# Substitutions in an antibody Fv against a ferric uptake regulator

The surface covered by this antibody Fv consists of two loops and the helices around them, a patch that mixes hydrophobic side chains, charged groups and exposed backbone. It belongs to a ferric uptake regulator family protein from Peptostreptococcaceae. All structures and outcomes here come from computation, not from experiment.

Target sequence: MKNCDNIQELSDFLMKHNIKPSFQRIKILQRLGSKKDHPTVNQIYTDLVEQIPSLSKTTVYNTLNLFIKEGVARSINADTSESRYDLITSSHGHFLCNKCGNIYDFDITDNINFDFLSKQGNEITSLDITIRGICKNCTDKK

Starting design: VH: QVQLVQSGAEVKKPGASVKVSCKASGYTFTGLTMHWVRQAPGQGLEWMGYIDPEDGKTKYNEKFKGKATMTSDTSASTAYMELSSLRSDDTAVYYCARYDDMSDDKDVYWGQGTTVTVSS VL: DIVMTQSPSTLSASVGDRVTITCKASQSLDYFAAWYQQKPGKAPKLLISDFGTLASGVPSRFSGSGSGTEFTLTISSLQPDDFATYFCQQLPTSPITFGQGTKLEIK

Predicted starting complex, target first:
């Protein structure tokens, strides 16, 4: 998905992932793709509710769960009580800072090898890696 | 399974108020917004607004601000719409409606409607 | 507010006919329009949702098409049960608005 403003491209992307397009599903997808801020359900809801008269927090939550089930999105398990969500557009991992709570993206290409699973006859369909630690900003500010 | 049951017909005089109820069953009441739509005799449909029962937030069609007040009682799984300062042109059937965008089959469930008649 | 203008206002047709009802929007809705059927004394029933998607339990003789500012409801072979008033609805913008309705009368 390359153009978050093109409704037809968003629709085609959802259909590719076995998700029937709808106004609310398209808008939630668009919100995830337009910012790289790892939003919570409440943040997505607050950003969209004035535009979408039929939107509820439950709809946002269930849409995100559908997106996770079909490989469109992932949840990021921080130490907080609220899950954060990210769009799966390419293989990447998340670094979670235990000190500031910031979430940083990194690429999983070339530096991490899971070929042993393929050699065992498995088909790898996605890769989801979360690393916890202390970010450079928190380390430098000590 | 999902059912919206509205209160009975009302006959009111101009200047009075009326409160229409919509009792929901078959789903988690706080999980979806409740919309109100009116239909004057022989006319089309007009969206009046919604309430989100989870937090009580409302959004009104500007045409009905000051006329309609939407509330809910989560312990009774019931949404309410009150019309104030009734006039004869408020005579209509009032529907509650619930959108369900959580499934692939997508439905809008409607109450049976409540006829409000305002006559002198 | 987005104005939804339906045509025709009234349509008379015979069982077995193909009928078409058109709805024009005052601005682009992309694919986000819906169609409802309403019989006398009853609440509206959803027929067609976003992207022309047929609602659950609706007969396949109903279809929706269009995008942008013009949308069409088609009944491919009219049945006696299809006597009703039909409304289009726009979804993307508050306030939600409906077309004025098309009354379908069966000869």
């Amino acid at each position: 998905m390359k153009n978050c403003d093109n409704i037809q491209e968003l629709s085609d992307f959802l259909m590719k992932h076995n998700i029937k397009p709808s106004f609310q599903r398209i808008k939630i997808l668009q919100r995830l793709g337009s910012k790289k801020d790892h939003p919570t359900v409440n943040q997505i809801y607050t950003d969209l509710v004035e535009q979408i008269p039929s939107l509820s927090k439950t709809t946002v939550y269930n849409t995100l769960n559908l997106f996770i089930k079909e490989g469109v999105a992932r949840s990021i398990n921080a130490d907080t009580s609220e899950s954060r969500y990210d769009l799966i557009t390419s293989s990447h991992g998340h670094f979670l800072c235990n000190k500031c709570g910031n979430i940083y993206d990194f690429d999983i290409t070339d530096n991490i090898n899971f070929d042993f699973l393929s050699k065992q006859g498995n088909e790898i369909t996605s890769l989801d890696i979360t690393i916890r630690g202390i970010c450079k900003n928190c380390t430098d500010k000590k | 399974q999902v059912q919206l049951v509205q209160s009975g017909a009302e006959v009111k005089k101009p200047g009075a108020s009326v409160k229409v109820s919509c009792k929901a069953s078959g789903y988690t009441f706080t999980g979806l917004t409740m919309h109100w739509v009116r239909q004057a005799p022989g006319q089309g449909l007009e969206w009046m607004g919604y309430i989100d029962p989870e937090d009580g937030k409302t959004k009104y069609n500007e045409k009905f601000k000051g006329k309609a007040t939407m509330t809910s009682d989560t312990s009774a799984s019931t949404a309410y719409m009150e019309l104030s300062s009734l006039r004869s042109d408020d005579t209509a059937v009032y529907y509650c409606a619930r959108y369900d965008d959580m499934s692939d089959d997508k439905d809008v469930y409607w109450g049976q409607g409540t006829t409000v008649t305002v006559s002198s | 507010d987005i104005v939804m203008t339906q045509s025709p206002s009234t349509l008379s047709a015979s069982v077995g006919d193909r009928v078409t009802i058109t709805c024009k929007a005052s601005q682009s809705l992309d694919y986000f329009a819906a169609w409802y059927q309403q019989k006398p004394g009853k609440a509206p029933k959803l027929l067609i949702s976003d992207f022309g998607t047929l609602a659950s339990g609706v007969p396949s003789r109903f279809s929706g098409s269009g995008s942008g500012t013009e949308f069409t409801l088609t009944i491919s072979s009219l049945q006696p049960d299809d006597f009703a008033t039909y409304f289009c609805q726009q979804l993307p913008t508050s306030p939600i608005t409906f077309g004025q309705g098309t009354k379908l009368e069966i000869k």

Residues are numbered sequentially along each chain, and binder residues are marked VH or VL.

Step 1. Changing VH aspartate 52 to alanine seems to diminish predicted affinity. This CDR-H2 aspartate only grazes target Tyr45 and Ser56, and the variant cannot be placed reliably, so the contacts do not explain the loss.

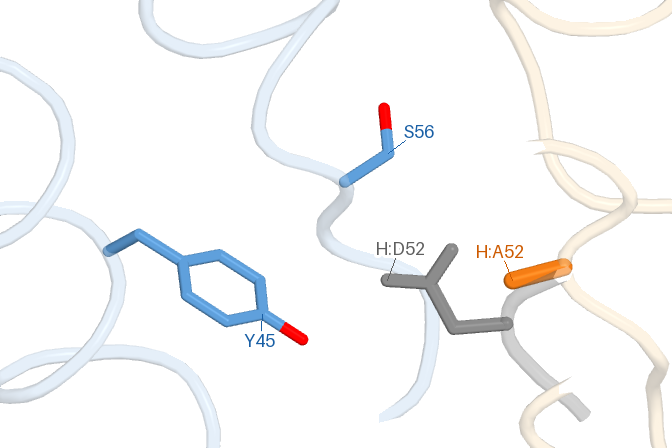
VH aspartate 52 to alanine beside target Tyr45 and Ser56, with the old side chain gray, the new one orange and target residues blue. These views use one predicted model apiece and draw its polar contacts as dashes; the text goes by what most predictions agree on, which may be fewer bonds.

Step 2. The expectation is that VL aspartate 50 to glycine weakens binding. In CDR-L2, the aspartate rests against target Ser22 and hydrogen-bonds to the backbone of target Phe23. Glycine has no side chain for either job, and its pose is uncertain.

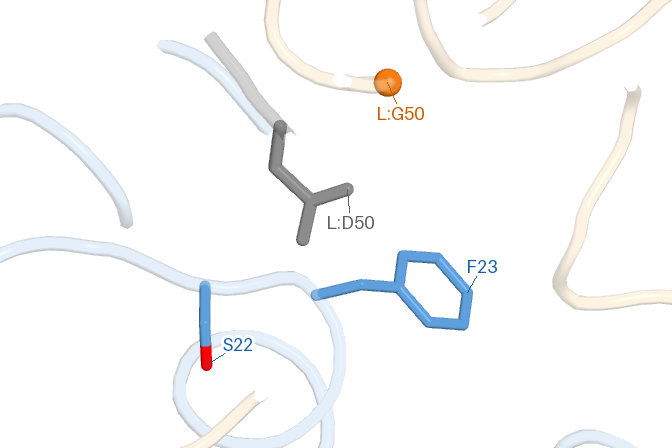
VL aspartate 50 to glycine, with target Ser22 and Phe23.

Step 3. It seems that VH aspartate 101 to glutamate and VH aspartate 104 to tryptophan are together unfavorable to predicted binding. In CDR-H3, Asp101 contacts target Gln24, while Asp104 meets target Lys20 and forms a salt bridge with target Arg25. No dependable pose emerges. Losing the charge pair is a plausible cause, but neither substitution is tested alone.

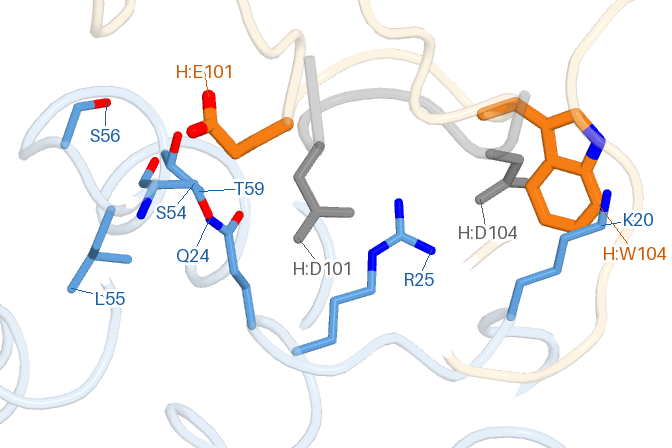
VH aspartate 101 to glutamate and aspartate 104 to tryptophan, overlaid on the earlier pose near target Lys20, Gln24 and Arg25.

Step 4. VH serine 103 to tryptophan with VL aspartate 50 to glutamine is likely a setback. The serine only brushes target Arg25, and the new arrangement is unresolved. Either the added bulk or the loss of the aspartate's backbone hydrogen bond could be responsible.

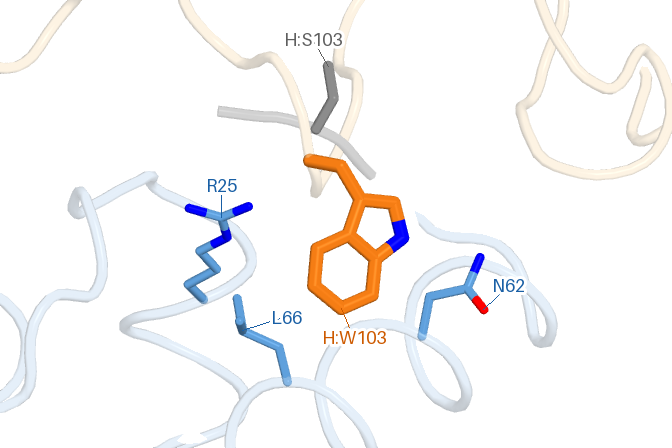
VH serine 103 to tryptophan, with target Arg25, Asn62 and Leu66.

Step 5. VH glycine 31 to asparagine with VL isoleucine 96 to asparagine seems to lower computed affinity. The glycine backbone hydrogen-bonds to target Ser56, and the isoleucine lies against target Pro53. A polar amide may suit that proline ring poorly, though the variant has no trustworthy pose to show it.

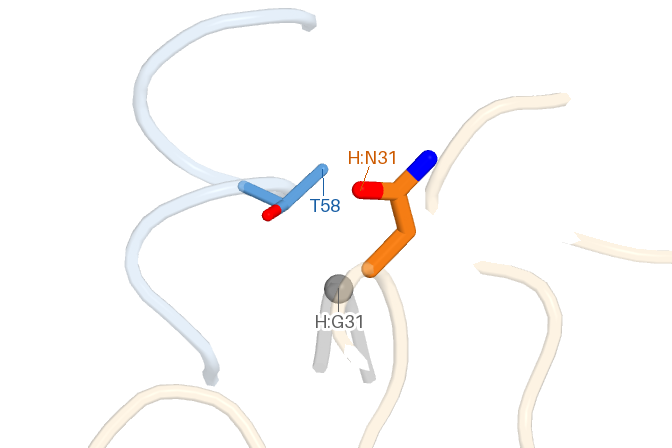
VH glycine 31 to asparagine, overlaid on the earlier pose near target Thr58.

Step 6. The prediction is that VH serine 103 to glutamine leaves binding about unchanged. Both side chains merely skim target Arg25, so the longer one apparently finds nothing more to hold. The starting design remains the best design so far.

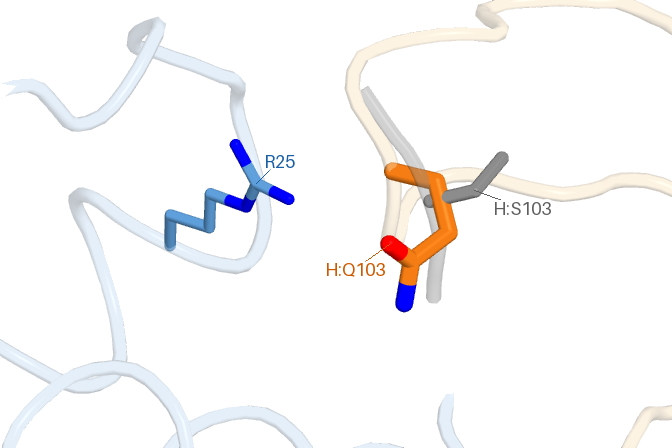
VH serine 103 to glutamine, with target Arg25.

Step 7. It seems that VL phenylalanine 32 to valine, placed in the best design so far, is unfavorable to modelled binding. The CDR-L1 ring covers target Ile7, Phe23 and Ile26, a hydrophobic cluster on helices. Valine, which gives no clear pose, probably cannot reproduce that fit.

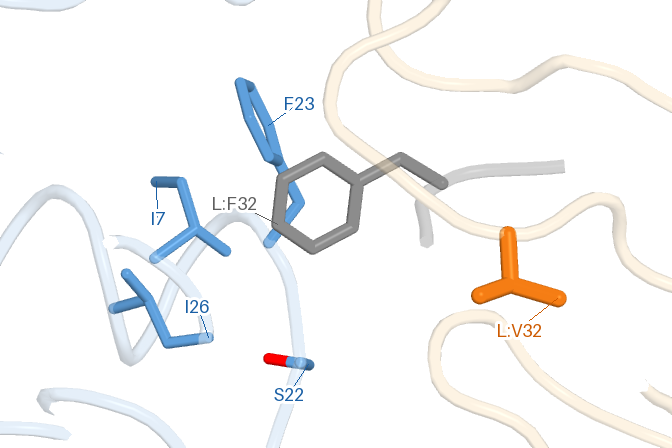
VL phenylalanine 32 to valine, with target Ile7, Phe23 and Ile26.

Step 8. VL tyrosine 31 to glycine is likely a setback. The tyrosine leans on target Ile7 and hydrogen-bonds to target Gln8. The variant's placement is doubtful, but glycine offers neither a ring nor a hydroxyl.

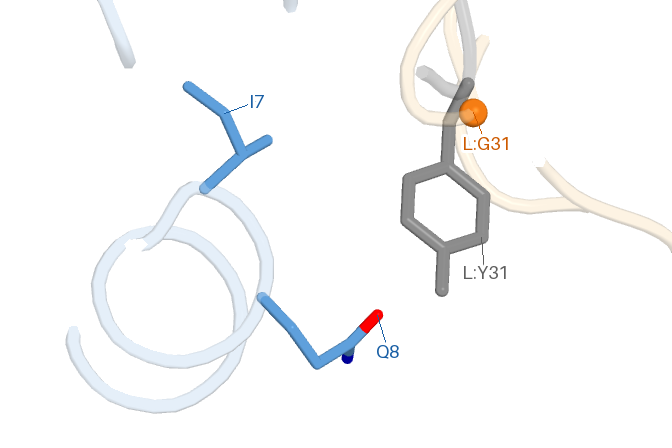
VL tyrosine 31 to glycine, with target Ile7 and Gln8.

Step 9. VL tyrosine 31 to arginine with VL aspartate 50 to glycine seems to reduce predicted affinity. The pair removes side chains that engage target Ile7, Gln8, Ser22 and Phe23, and yields no reliable pose. Since the glycine is unfavorable alone, the arginine's own effect is unknown.

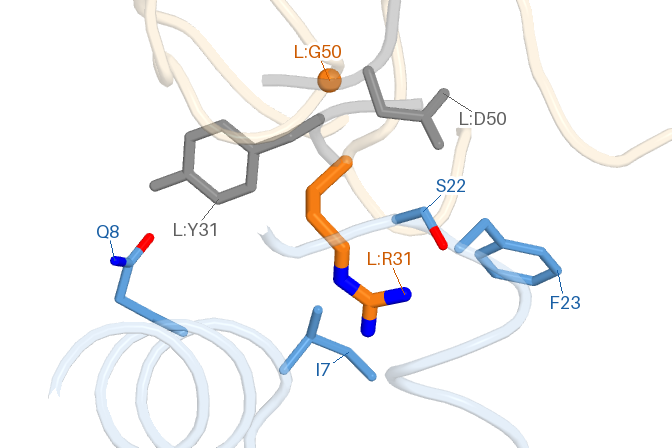
VL tyrosine 31 to arginine and aspartate 50 to glycine, with target Ile7, Gln8, Ser22 and Phe23.

Step 10. The expectation is that VH leucine 32 to tyrosine with VL proline 92 to threonine strengthens binding. In CDR-H1, the leucine hardly reaches target Thr59, whereas the tyrosine settles against target Ser56 and Thr58. In CDR-L3, threonine keeps the proline's contact with target Phe23. Elsewhere, VH Asp101 leaves target Gln24. The broad ring may cover more surface, but the credit belongs to the pair, and both are carried forward.

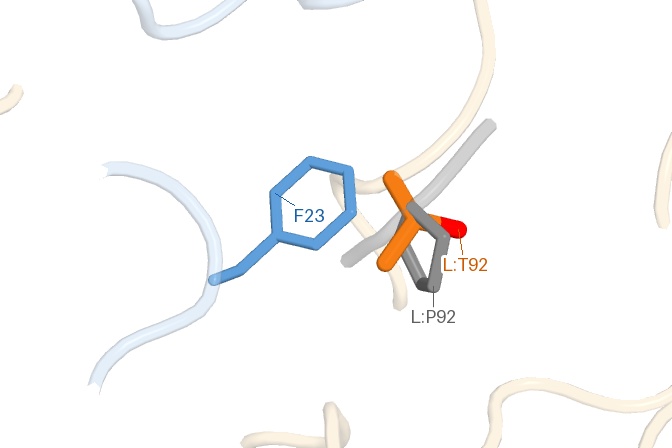
VL proline 92 to threonine, with target Phe23.

Step 11. It seems that VH tyrosine 99 to aspartate and VL phenylalanine 32 to tyrosine are jointly unfavorable to predicted binding. The old VH ring lies on target Ser54 and the old VL ring on the hydrophobic cluster, yet neither replacement holds a steady contact. VL Tyr31 gains target Ile26, and VH Asp101 shifts its hydrogen bond from target Ser22 to Thr59, apparently without making up for the lost packing.

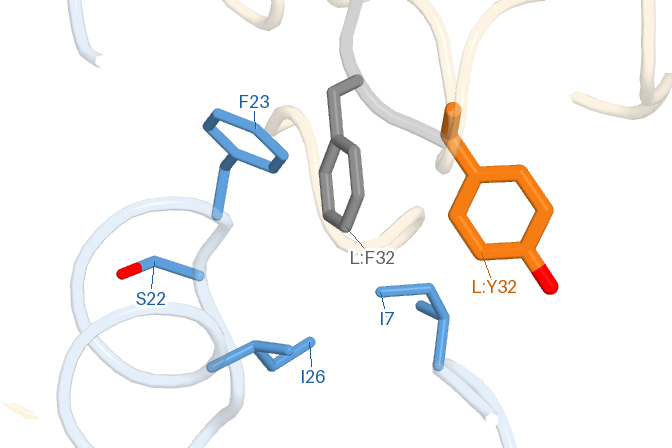
VL phenylalanine 32 to tyrosine, with target Ile7, Phe23 and Ile26.

Step 12. VL glycine 52 to asparagine with VL threonine 93 to tyrosine is likely a large setback. The glycine has no lasting target contact, and the threonine only grazes target Gln51 and Pro53. With the new pose undetermined, these contacts do not explain so large a loss.

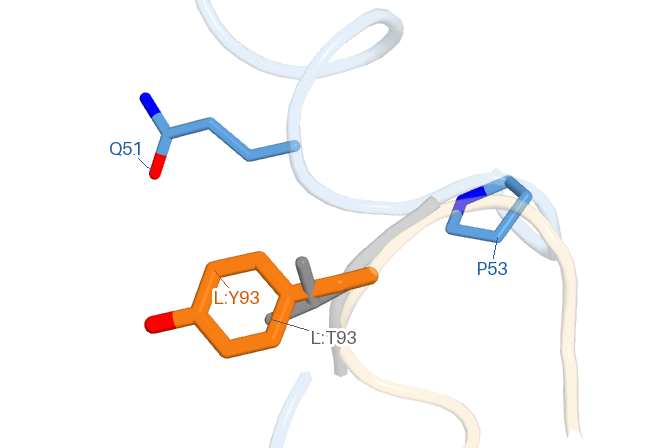
VL threonine 93 to tyrosine, with target Gln51 and Pro53.

Step 13. VL phenylalanine 32 to leucine seems to diminish modelled affinity. Leucine fails to keep hold of the hydrophobic cluster, while VL Tyr31 picks up target Phe23 and VL Phe51 loses target Ser11. Taken with valine and, less directly, tyrosine, this suggests that the site prefers a flat ring without a hydroxyl.

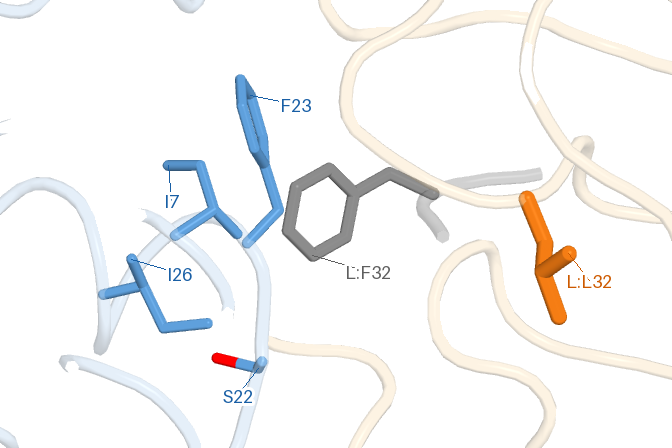
VL phenylalanine 32 to leucine, with target Ile7, Phe23 and Ile26.

Step 14. The prediction is that VL serine 94 to isoleucine greatly weakens binding. This small CDR-L3 residue sits against target Pro53. A bulky, branched side chain may crowd the proline, though no firm pose confirms this.

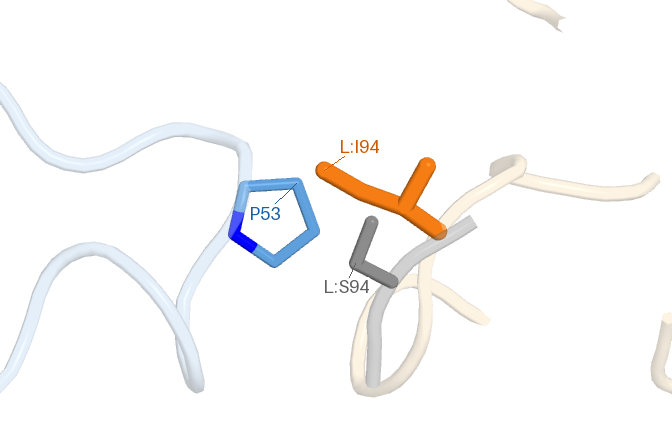
VL serine 94 to isoleucine, with target Pro53.

Step 15. It seems that VH threonine 33 to asparagine, placed in the best design so far, is favorable to predicted binding. Threonine makes only glancing contact with target Tyr45, Pro53, Leu55 and Ser56. Asparagine hydrogen-bonds to target Tyr45 and the Leu55 backbone, and its own backbone bonds to target Ser56. Its amide probably reaches partners that the shorter threonine cannot. Elsewhere, VL Asp50 gains packing against target Phe23, and VL Phe51 loses target Ser11. The substitution is kept.

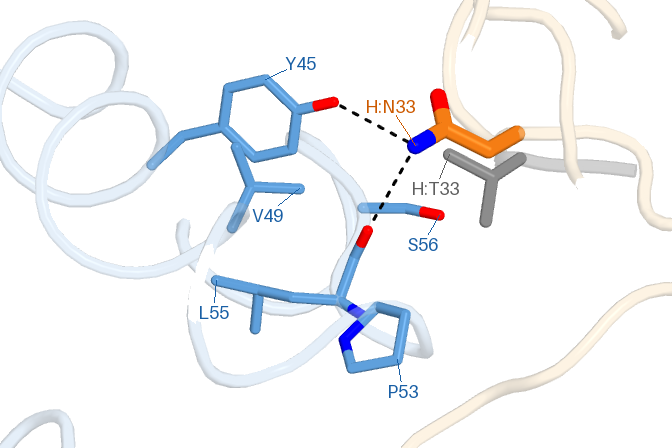
VH threonine 33 to asparagine, with target Tyr45, Pro53, Leu55 and Ser56.

Step 16. VH methionine 102 to glycine with VL threonine 53 to tyrosine is likely an improvement. Neither old residue steadily engages the target at this stage. The glycine backbone now hydrogen-bonds to target Arg25, and the tyrosine lies along target Lys20 and Pro21, bonding to the proline's backbone. CDR-H3 also rearranges: VH Asp100 bonds to target Thr59 through its backbone instead of its side chain, and VH Asp101 trades target Ser22 and Arg25 for a backbone bond to target Asn62. VH Tyr50 gains target Val49. Glycine's flexibility and tyrosine's reach may each contribute, and both are kept.

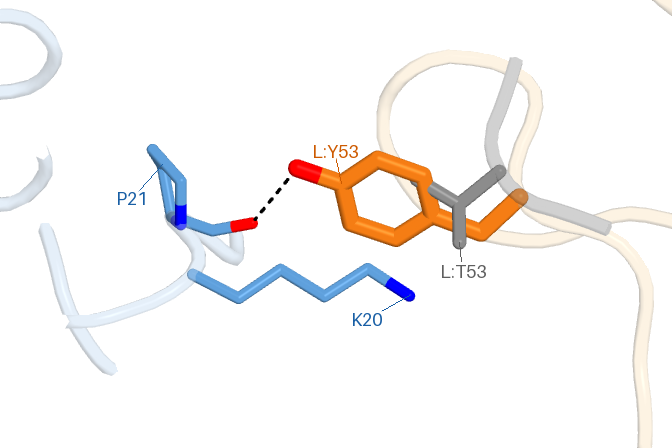
VL threonine 53 to tyrosine, with target Lys20 and Pro21.

Step 17. VL aspartate 50 to glutamate with VL phenylalanine 51 to leucine seems to lower predicted affinity. Glutamate keeps the charge but loses target Ser22 and the Phe23 backbone, perhaps because it is too long. Leucine contacts target Ser22 and Phe23, where phenylalanine spans Pro21, Ser22 and Ile26. VH Trp47 and Tyr50 also leave target Pro53, and VL Tyr53 loses its packing against target Pro21.

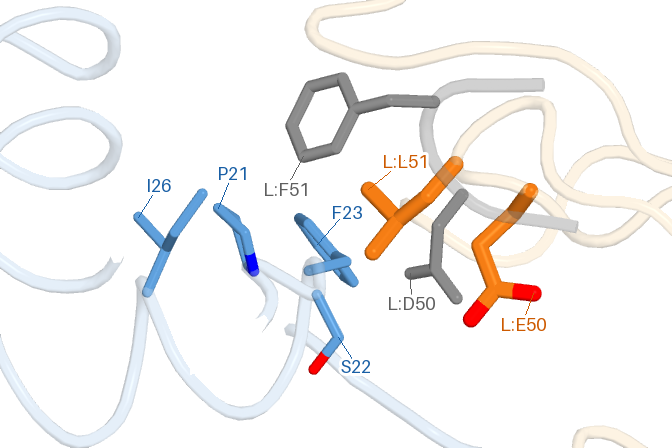
VL aspartate 50 to glutamate and phenylalanine 51 to leucine, with target Pro21, Ser22, Phe23 and Ile26.

The best design overall comes from step 16 and carries VH Tyr32, Asn33 and Gly102 with VL Thr92 and Tyr53. It is predicted to bind far better than the start, and its interface is modelled with confidence.

Final design: VH: QVQLVQSGAEVKKPGASVKVSCKASGYTFTGYNMHWVRQAPGQGLEWMGYIDPEDGKTKYNEKFKGKATMTSDTSASTAYMELSSLRSDDTAVYYCARYDDGSDDKDVYWGQGTTVTVSS VL: DIVMTQSPSTLSASVGDRVTITCKASQSLDYFAAWYQQKPGKAPKLLISDFGYLASGVPSRFSGSGSGTEFTLTISSLQPDDFATYFCQQLTTSPITFGQGTKLEIK

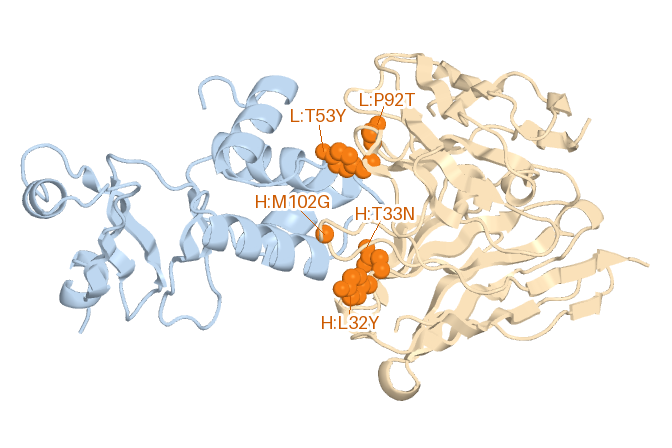
The final complex, with the target pale blue, the binder pale orange and side chains that differ from the start as orange spheres.

Around the target loop from Pro53 to Ser56, the predictions favor an amide at VH 33 for hydrogen bonding, with aromatic rings at VH 32, 47, 50 and 99. Beside target Pro53, they favor a small residue at VL 94 and probably a hydrophobic one at VL 96. Complementary charges border this region in the final model, where VH Asp52 and Glu54 pair with target Lys57, and VH Lys59 with target Glu50.

From target Lys20 to Ile26, together with Ile7, they favor a short carboxylate at VL 50, aromatic side chains at VL 31, 51 and 53, and glycine at VH 102 with an acid at VH 104 facing target Arg25. Phenylalanine fares best of the residues tried at VL 32, although it is not among the final model's steady contacts.

The predictions argue against trimming the CDR-L1 rings, removing VH Asp52 or VL Asp50, and adding bulk at VL 94. On this surface, keeping a side chain's charge or hydrophobicity appears insufficient unless its length and shape also fit.